Nanobody mutants against an ATPase alpha/beta N-terminal domain

The residue that stands out at this site is a glutamate: it lies in a strand of the target, with valines just before it and greasy alanine and isoleucine side chains close by. A binder here has to satisfy a negative charge and cover an oily surface at once. The target is the ATPase F1/V1/A1 complex alpha/beta subunit N-terminal domain-containing protein from an Armatimonadota bacterium, possibly one domain of it. The binder is a nanobody. Every structure here, and every gain, loss or tie, is a computed estimate, not a measurement.

Target sequence: MVVGKIWRISGPLVIAENMKGAQVYEVVEVGDEALIGEIIGLEGDRAIIQVYEDTGGLTVGEKVVGTGKPLLPY
Starting nanobody sequence: QVQLVESGGGLVRTGGSLRLSCAASGSLFGHVVWKWYRQAPGLQREWIATIRPDVPPSYASSVEGRFTGSRENEETVYLYLNNLEPEDTAVYYCEVPMVLVLQSYWGQGTQVTVSS

Structure prediction before any mutation:
Amino acid sequence: MVVGKIWRISGPLVIAENMKGAQVYEVVEVGDEALIGEIIGLEGDRAIIQVYEDTGGLTVGEKVVGTGKPLLPY
Amino acid sequence: QVQLVESGGGLVRTGGSLRLSCAASGSLFGHVVWKWYRQAPGLQREWIATIRPDVPPSYASSVEGRFTGSRENEETVYLYLNNLEPEDTAVYYCEVPMVLVLQSYWGQGTQVTVSS
């Protein structure tokens, strides 16, 4: 189980750090609320996440929890 | 098909306590996330708690320390409301997100009313 934290928030995009072992297309739970997001890119230990719910309540440092599964199986 | 039913709401005085439950009428499999929200009249729905496996429950700052979430079993969660204040008056809803379909199951809500 990958547990990272929010590093940057830019509208519906969230960049999380400490995401080693996460995979592109992996569904993630973003923030303490556990908003649904999807990893769309990886760079080092950081993940670029498209969040599918309103991000207005998120702050930097909140948890990001990897689910290990994609939204749509390929 | 899963239906969620909240229960346990009621009328209590300031300082009182209630236990809310959310029960699923169907099978939930795997990593299931349970979320609690509330909505006071004329206000937007507010997230208050998230209960999920393998991670401690999380809470909105407005309720942290007073509310406690727990999972009873695979189909039922509780929300313990302590030291209630009139500002906690709202309809309380549970949600289970269904990630594969990008939709959620929601209950119909249970009313909590806190009197002075």

Residues are numbered sequentially along each chain, not by an antibody scheme. The glutamate is target Glu29. In the starting model, binder His31 hydrogen-bonds to it and Arg52 forms a salt bridge with it. Each mutant is compared with the reference, the best design so far, and replaces it only if its predicted binding is stronger.

The first mutant is T50H + L102W, in CDR2 and CDR3. Predicted binding is far weaker. In the reference, binder Thr50 hydrogen-bonds to the backbone of target Glu33, and Leu102 sits against target Leu71. The model finds no reliable position for either new side chain. Both are much bulkier, so crowding is a possible reason, but the mutations are not separated.

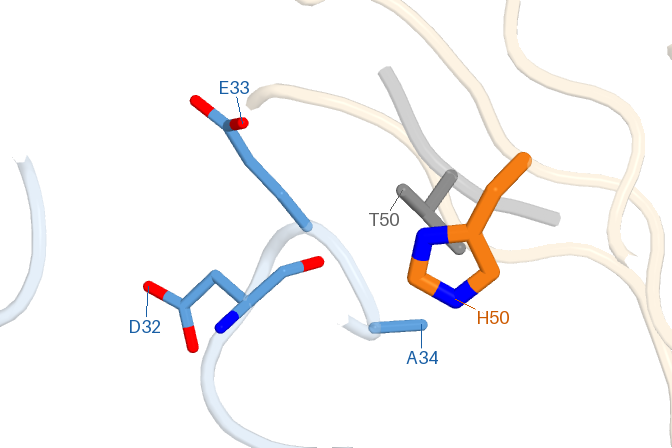
Close-up of T50H near target Asp32, Glu33 and Ala34, with the old side chain gray, the new one orange and the target's residues blue. Throughout, dashed lines are the polar contacts of just the one model drawn; the text goes by what most predictions agree on, which may be fewer bonds.

The mutation D54E lengthens an acidic CDR2 side chain. Predicted binding is unchanged, and the reference stays. Binder Asp54 touches target Met1, and Glu54 does the same. The charge is kept and only the length differs, which probably explains the tie.

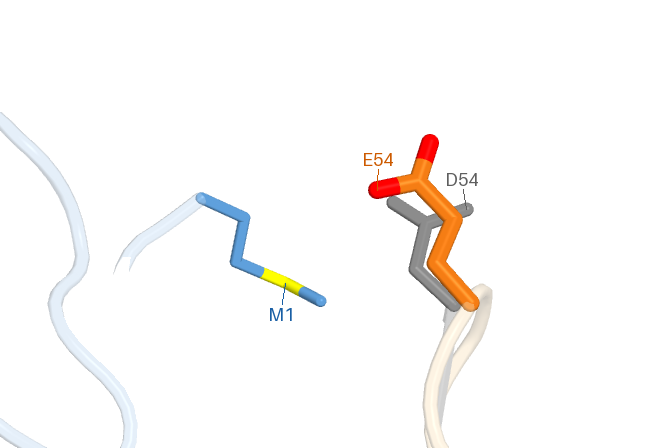
Close-up of D54E beside target Met1.

The next mutant, S58V + V99I, changes CDR2 and CDR3. It is a far poorer predicted binder. Binder Ser58 hydrogen-bonds to the backbone of target Asp32, while Val99 lies against target Val27 and Ile36. Neither replacement settles into a dependable position. Valine cannot make the serine's side-chain hydrogen bond, a likely part of the loss, though V99I is not tested alone.

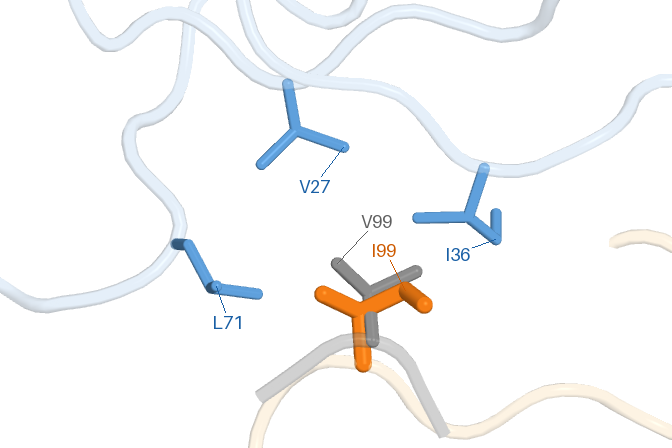
Close-up of V99I, laid onto the earlier design's pose, with target Val27, Ile36 and Leu71.

With K35Y + L100P, in CDR1 and CDR3, predicted binding is greatly reduced. Binder Lys35 hydrogen-bonds to the backbone of target Glu33 and Ala34, and Leu100 is only lightly in contact with target Pro70, Leu71 and Leu72. The mutant's placement is unreliable at both positions. Tyrosine gives up lysine's positive charge beside an acidic residue, which may hurt, but proline could equally be to blame.

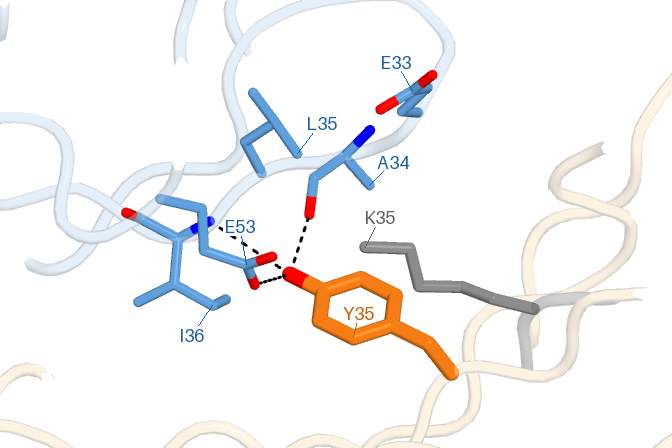
Close-up of K35Y with target Glu33, Ala34, Leu35, Ile36 and Glu53.

S58L puts a larger, oily side chain in CDR2. Predicted binding is weaker. Ser58 loses its hydrogen bond to the backbone of target Asp32, and Leu58 rests on target Ala34 instead. The whole pose shifts: binder Lys35 loses its hydrogen bonds to the Glu33 and Ala34 backbone, while His31 gains contact with target Val27 and Thr67. The new oily contacts apparently do not repay the lost polar ones.

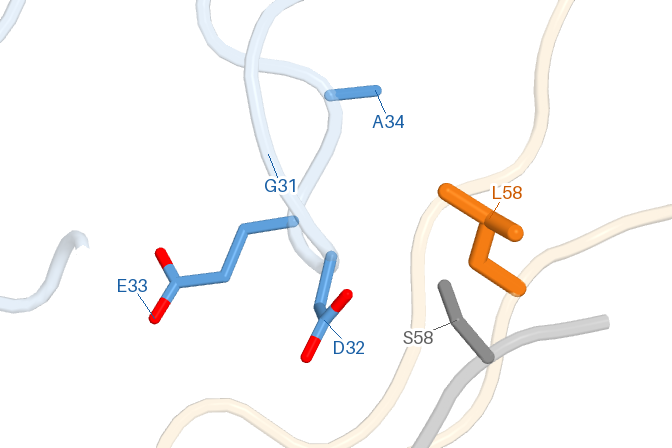
Close-up of S58L with target Gly31, Asp32, Glu33 and Ala34.

R52K + S58A trims two CDR2 side chains, and the result is a poorer predicted binder. The reference has Arg52 in its salt bridge with target Glu29 and Ser58 bonded to the Asp32 backbone. Neither Lys52 nor Ala58 is placed with confidence. Alanine lacks the hydroxyl, and lysine keeps the charge, so the loss of serine is a plausible cause, but not an isolated one.

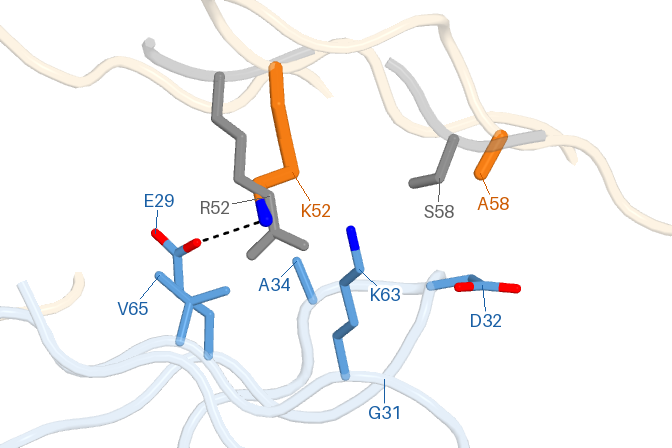
Close-up of R52K and S58A with target Glu29, Gly31, Asp32, Ala34, Lys63 and Val65.

The mutation V99F enlarges a CDR3 side chain. Predicted binding is improved, and this mutant becomes the reference. Val99 touches target Val27 and Ile36; Phe99 keeps both and adds Glu29 and Ala34. Binder Tyr37 and Thr50 also gain contact with target Glu33, although Ser58 loses its hydrogen bond to the Asp32 backbone. The larger aromatic ring probably covers more of the oily strand surface.

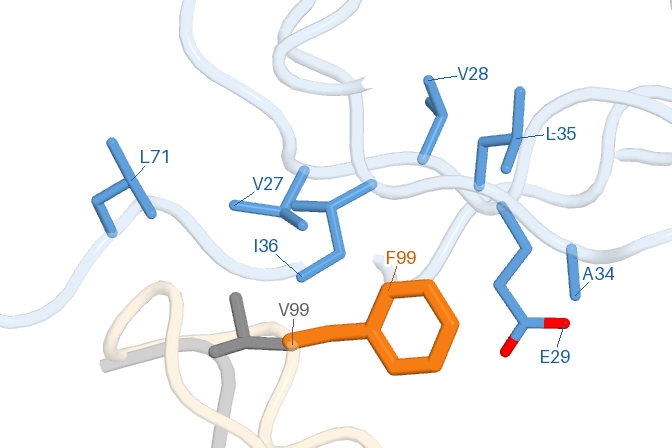
Close-up of V99F with target Val27, Val28, Glu29, Ala34, Leu35, Ile36 and Leu71.

L100V shortens the neighbouring CDR3 side chain. It makes a poorer predicted binder. In the reference, Leu100 lies against target Val27, Lys69 and Leu72, and its backbone hydrogen-bonds with the backbone of Leu72. Val100 keeps that backbone bond and the Leu72 contact but loses Val27 and Lys69. The smaller side chain likely reaches too little of the target.

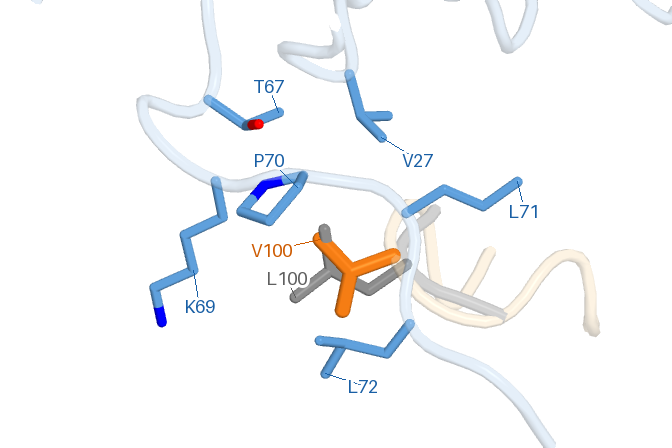
Close-up of L100V with target Val27, Thr67, Lys69, Pro70, Leu71 and Leu72.

F99W + L102G, both in CDR3, leaves predicted binding far weaker. Phe99 covers target Val27, Glu29, Ala34 and Ile36, and Leu102 touches target Ile36, Tyr52 and Leu71. Neither Trp99 nor Gly102 has a trustworthy position. Glycine has no side chain to replace leucine's oily contacts, but tryptophan's share of the damage is unknown.

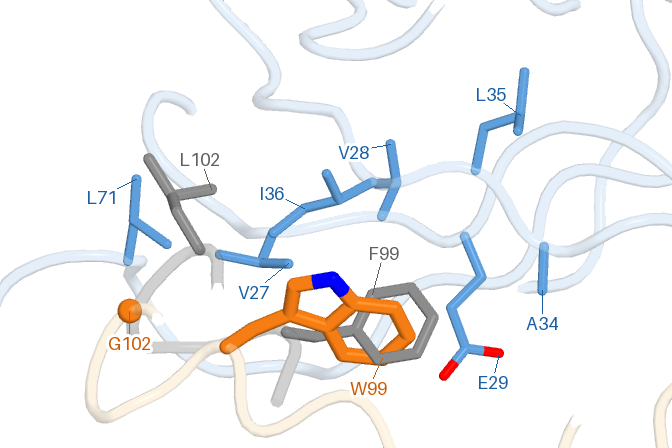
Close-up of F99W and L102G with target Val27, Val28, Glu29, Ala34, Leu35, Ile36 and Leu71.

S58F brings an aromatic ring to CDR2, and predicted binding is greatly reduced. Ser58 now sits against target Asp32 and hydrogen-bonds to target Lys63. Phe58 has no settled place in the model. It is much larger and cannot form the serine's side-chain hydrogen bond, which fits the large loss.

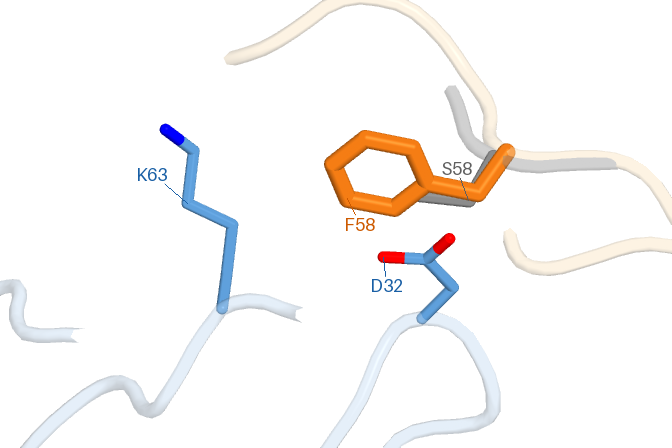
Close-up of S58F with target Asp32 and Lys63.

H31S + V101I joins a CDR1 change to a CDR3 change. This is a better predicted binder and the new reference. His31 gives up its hydrogen bond to target Glu29, and Ser31 has no lasting contact. Val101 and Ile101 both touch target Leu72. The contacts do not explain the gain, and neither mutation can be credited alone.

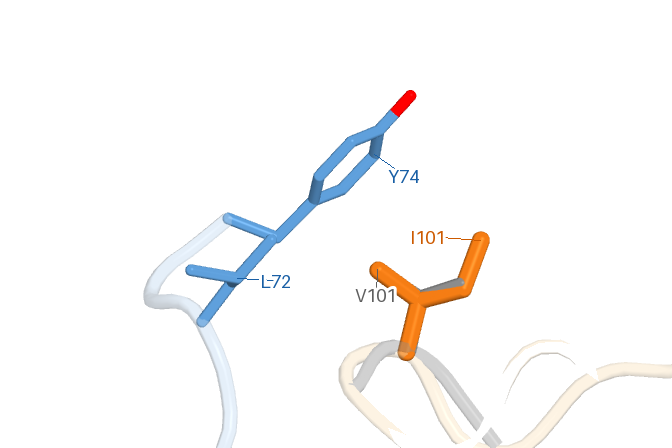
Close-up of V101I with target Leu72 and Tyr74.

In D54E + F99V, position 99 returns to valine. Predicted binding is weaker. Glu54 rests on target Met1 more firmly than Asp54, but Val99 loses Phe99's contacts with target Glu29 and Ala34. Binder Arg52 also loses a hydrogen bond to the backbone of target Gly31. Since D54E alone was neutral in the starting design, the smaller side chain at 99 is the likelier cause.

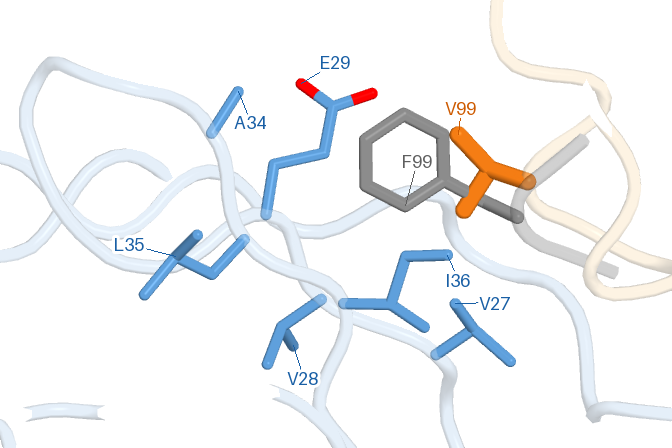
Close-up of F99V with target Val27, Val28, Glu29, Ala34, Leu35 and Ile36.

R52E + F99Y changes a CDR2 charge and a CDR3 ring. It is a far poorer predicted binder. Arg52 forms its salt bridge with target Glu29; Glu52 would bring a negative charge towards a negative one. Neither new side chain is placed reliably. Charge repulsion is a reasonable explanation, but the effect of tyrosine's added hydroxyl remains unseparated.

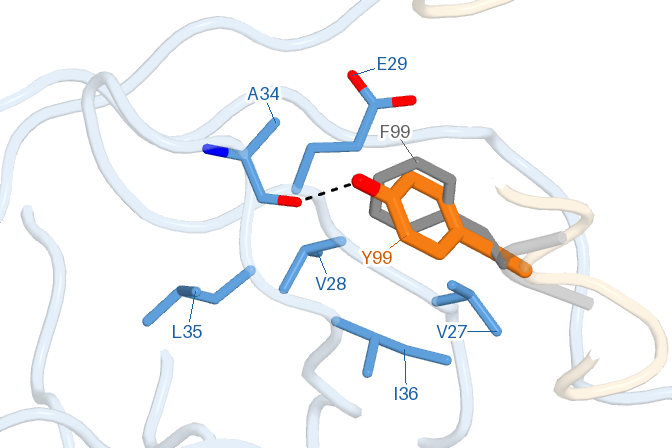
Close-up of F99Y with target Val27, Val28, Glu29, Ala34, Leu35 and Ile36.

For S58T + L100Y, in CDR2 and CDR3, predicted binding is far weaker. Yet Thr58 hydrogen-bonds to the backbone of target Asp32, in place of Ser58's bond to Lys63, and Tyr100 keeps Leu100's contacts with target Val27, Lys69 and Leu72 while adding Thr67. These contacts offer no explanation for so large a loss.

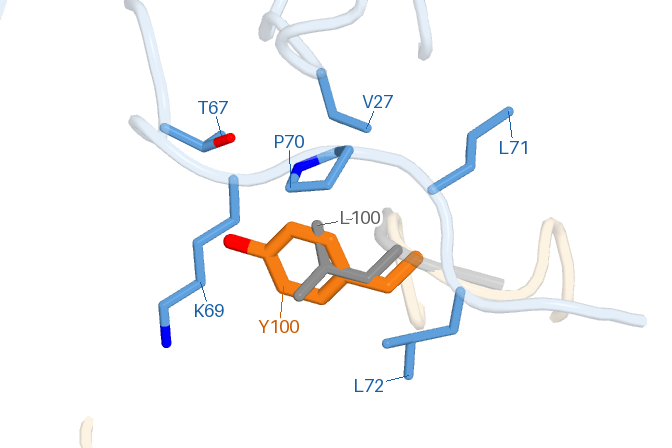
Close-up of L100Y with target Val27, Thr67, Lys69, Pro70, Leu71 and Leu72.

D54E + P97V pairs the CDR2 acid swap with a CDR3 change. Predicted binding is much stronger, and this becomes the reference. Glu54 sits more firmly on target Met1, joined there by binder Val55. Val97 touches target Ile36, just as Pro97 did. Thr50 and Arg52 each lose a backbone hydrogen bond, to target Asp32 and Gly31. D54E alone was neutral in the starting design, which points towards P97V without proving it; the contacts do not account for the size of the gain.

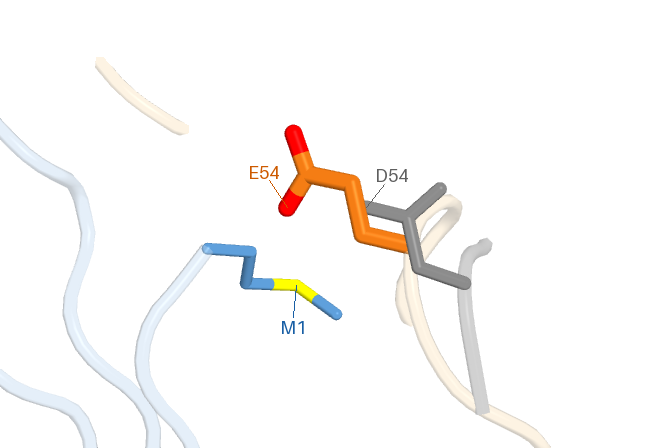
Close-up of D54E beside target Met1.

S31G + L100Y alters CDR1 and CDR3. Predicted binding is much reduced. Ser31 loses its contact with target Thr67 on becoming glycine, while Tyr100 keeps every contact Leu100 had. Elsewhere, Lys35 gains a salt bridge with target Glu53 but leaves Ala34, and Glu54 leaves Met1. The lost contacts may contribute, though they do not single out either mutation.

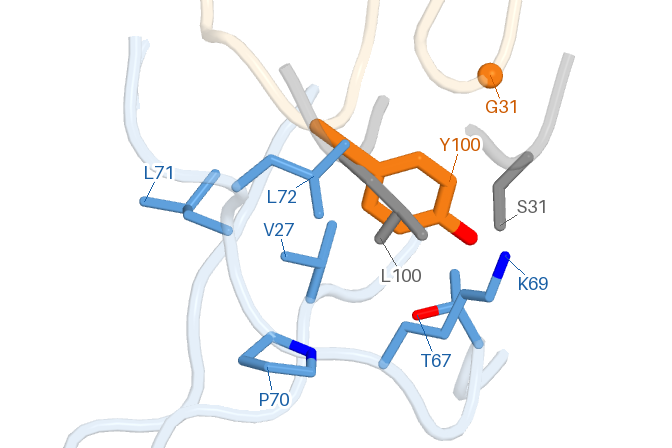
Close-up of L100Y and S31G with target Val27, Thr67, Lys69, Pro70, Leu71 and Leu72.

R52F + E54L replaces both charged CDR2 side chains with oily ones. It is a far poorer predicted binder. Phe52 touches target Val27, Glu29 and Ile36 but cannot form Arg52's salt bridge with Glu29. Leu54 exchanges Met1 for target Leu72 and Pro73, and the nanobody takes up a different pose. Losing the charge pairing is a likely contributor.

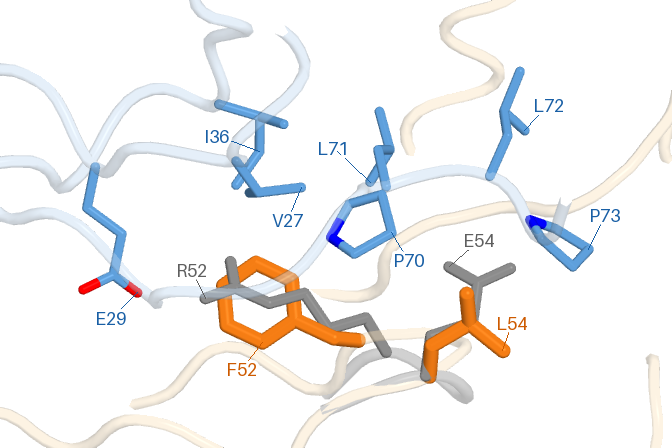
Close-up of R52F and E54L, the old binder laid onto the new pose, with target Val27, Glu29, Ile36, Pro70, Leu71, Leu72 and Pro73.

The best design overall is therefore the D54E + P97V mutant, which also carries V99F, H31S and V101I. Its predicted binding is far stronger than the starting design's.

Best design sequence: QVQLVESGGGLVRTGGSLRLSCAASGSLFGSVVWKWYRQAPGLQREWIATIRPEVPPSYASSVEGRFTGSRENEETVYLYLNNLEPEDTAVYYCEVVMFLILQSYWGQGTQVTVSS

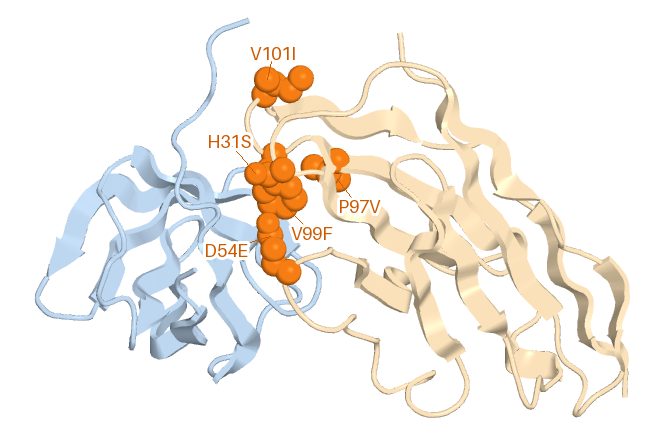
The whole complex, target pale blue and binder pale orange, with the side chains that differ from the start as orange spheres.

What this target wants, as far as the predictions favor anything, is a polar, charged CDR2 beside an oily CDR3. Position 99 carries the patch formed by target Val27, Ala34 and Ile36, and phenylalanine suits it: valine is weaker there, while tryptophan and tyrosine appear only in poor pairs. Position 100 favors leucine over valine; tyrosine fails in both its pairings, despite good contacts. Position 58 favors serine, small and able to hydrogen-bond near Asp32. Leucine and phenylalanine each do worse there alone, and threonine is tested only alongside L100Y. Arginine at 52 answers Glu29, and every mutant that replaces it is weaker, though always with a second mutation. Lys35 and Thr50 hold the backbone around Glu33 and are best kept, on similarly shared evidence, as is Leu102. Position 54 accepts either acid. Valine at 97, and serine at 31 with isoleucine at 101, come with gains whose individual sources remain open. The things to avoid are oily bulk at 58, a shortened side chain at 99 or 100, and, more tentatively, the loss of positive charge opposite Glu29.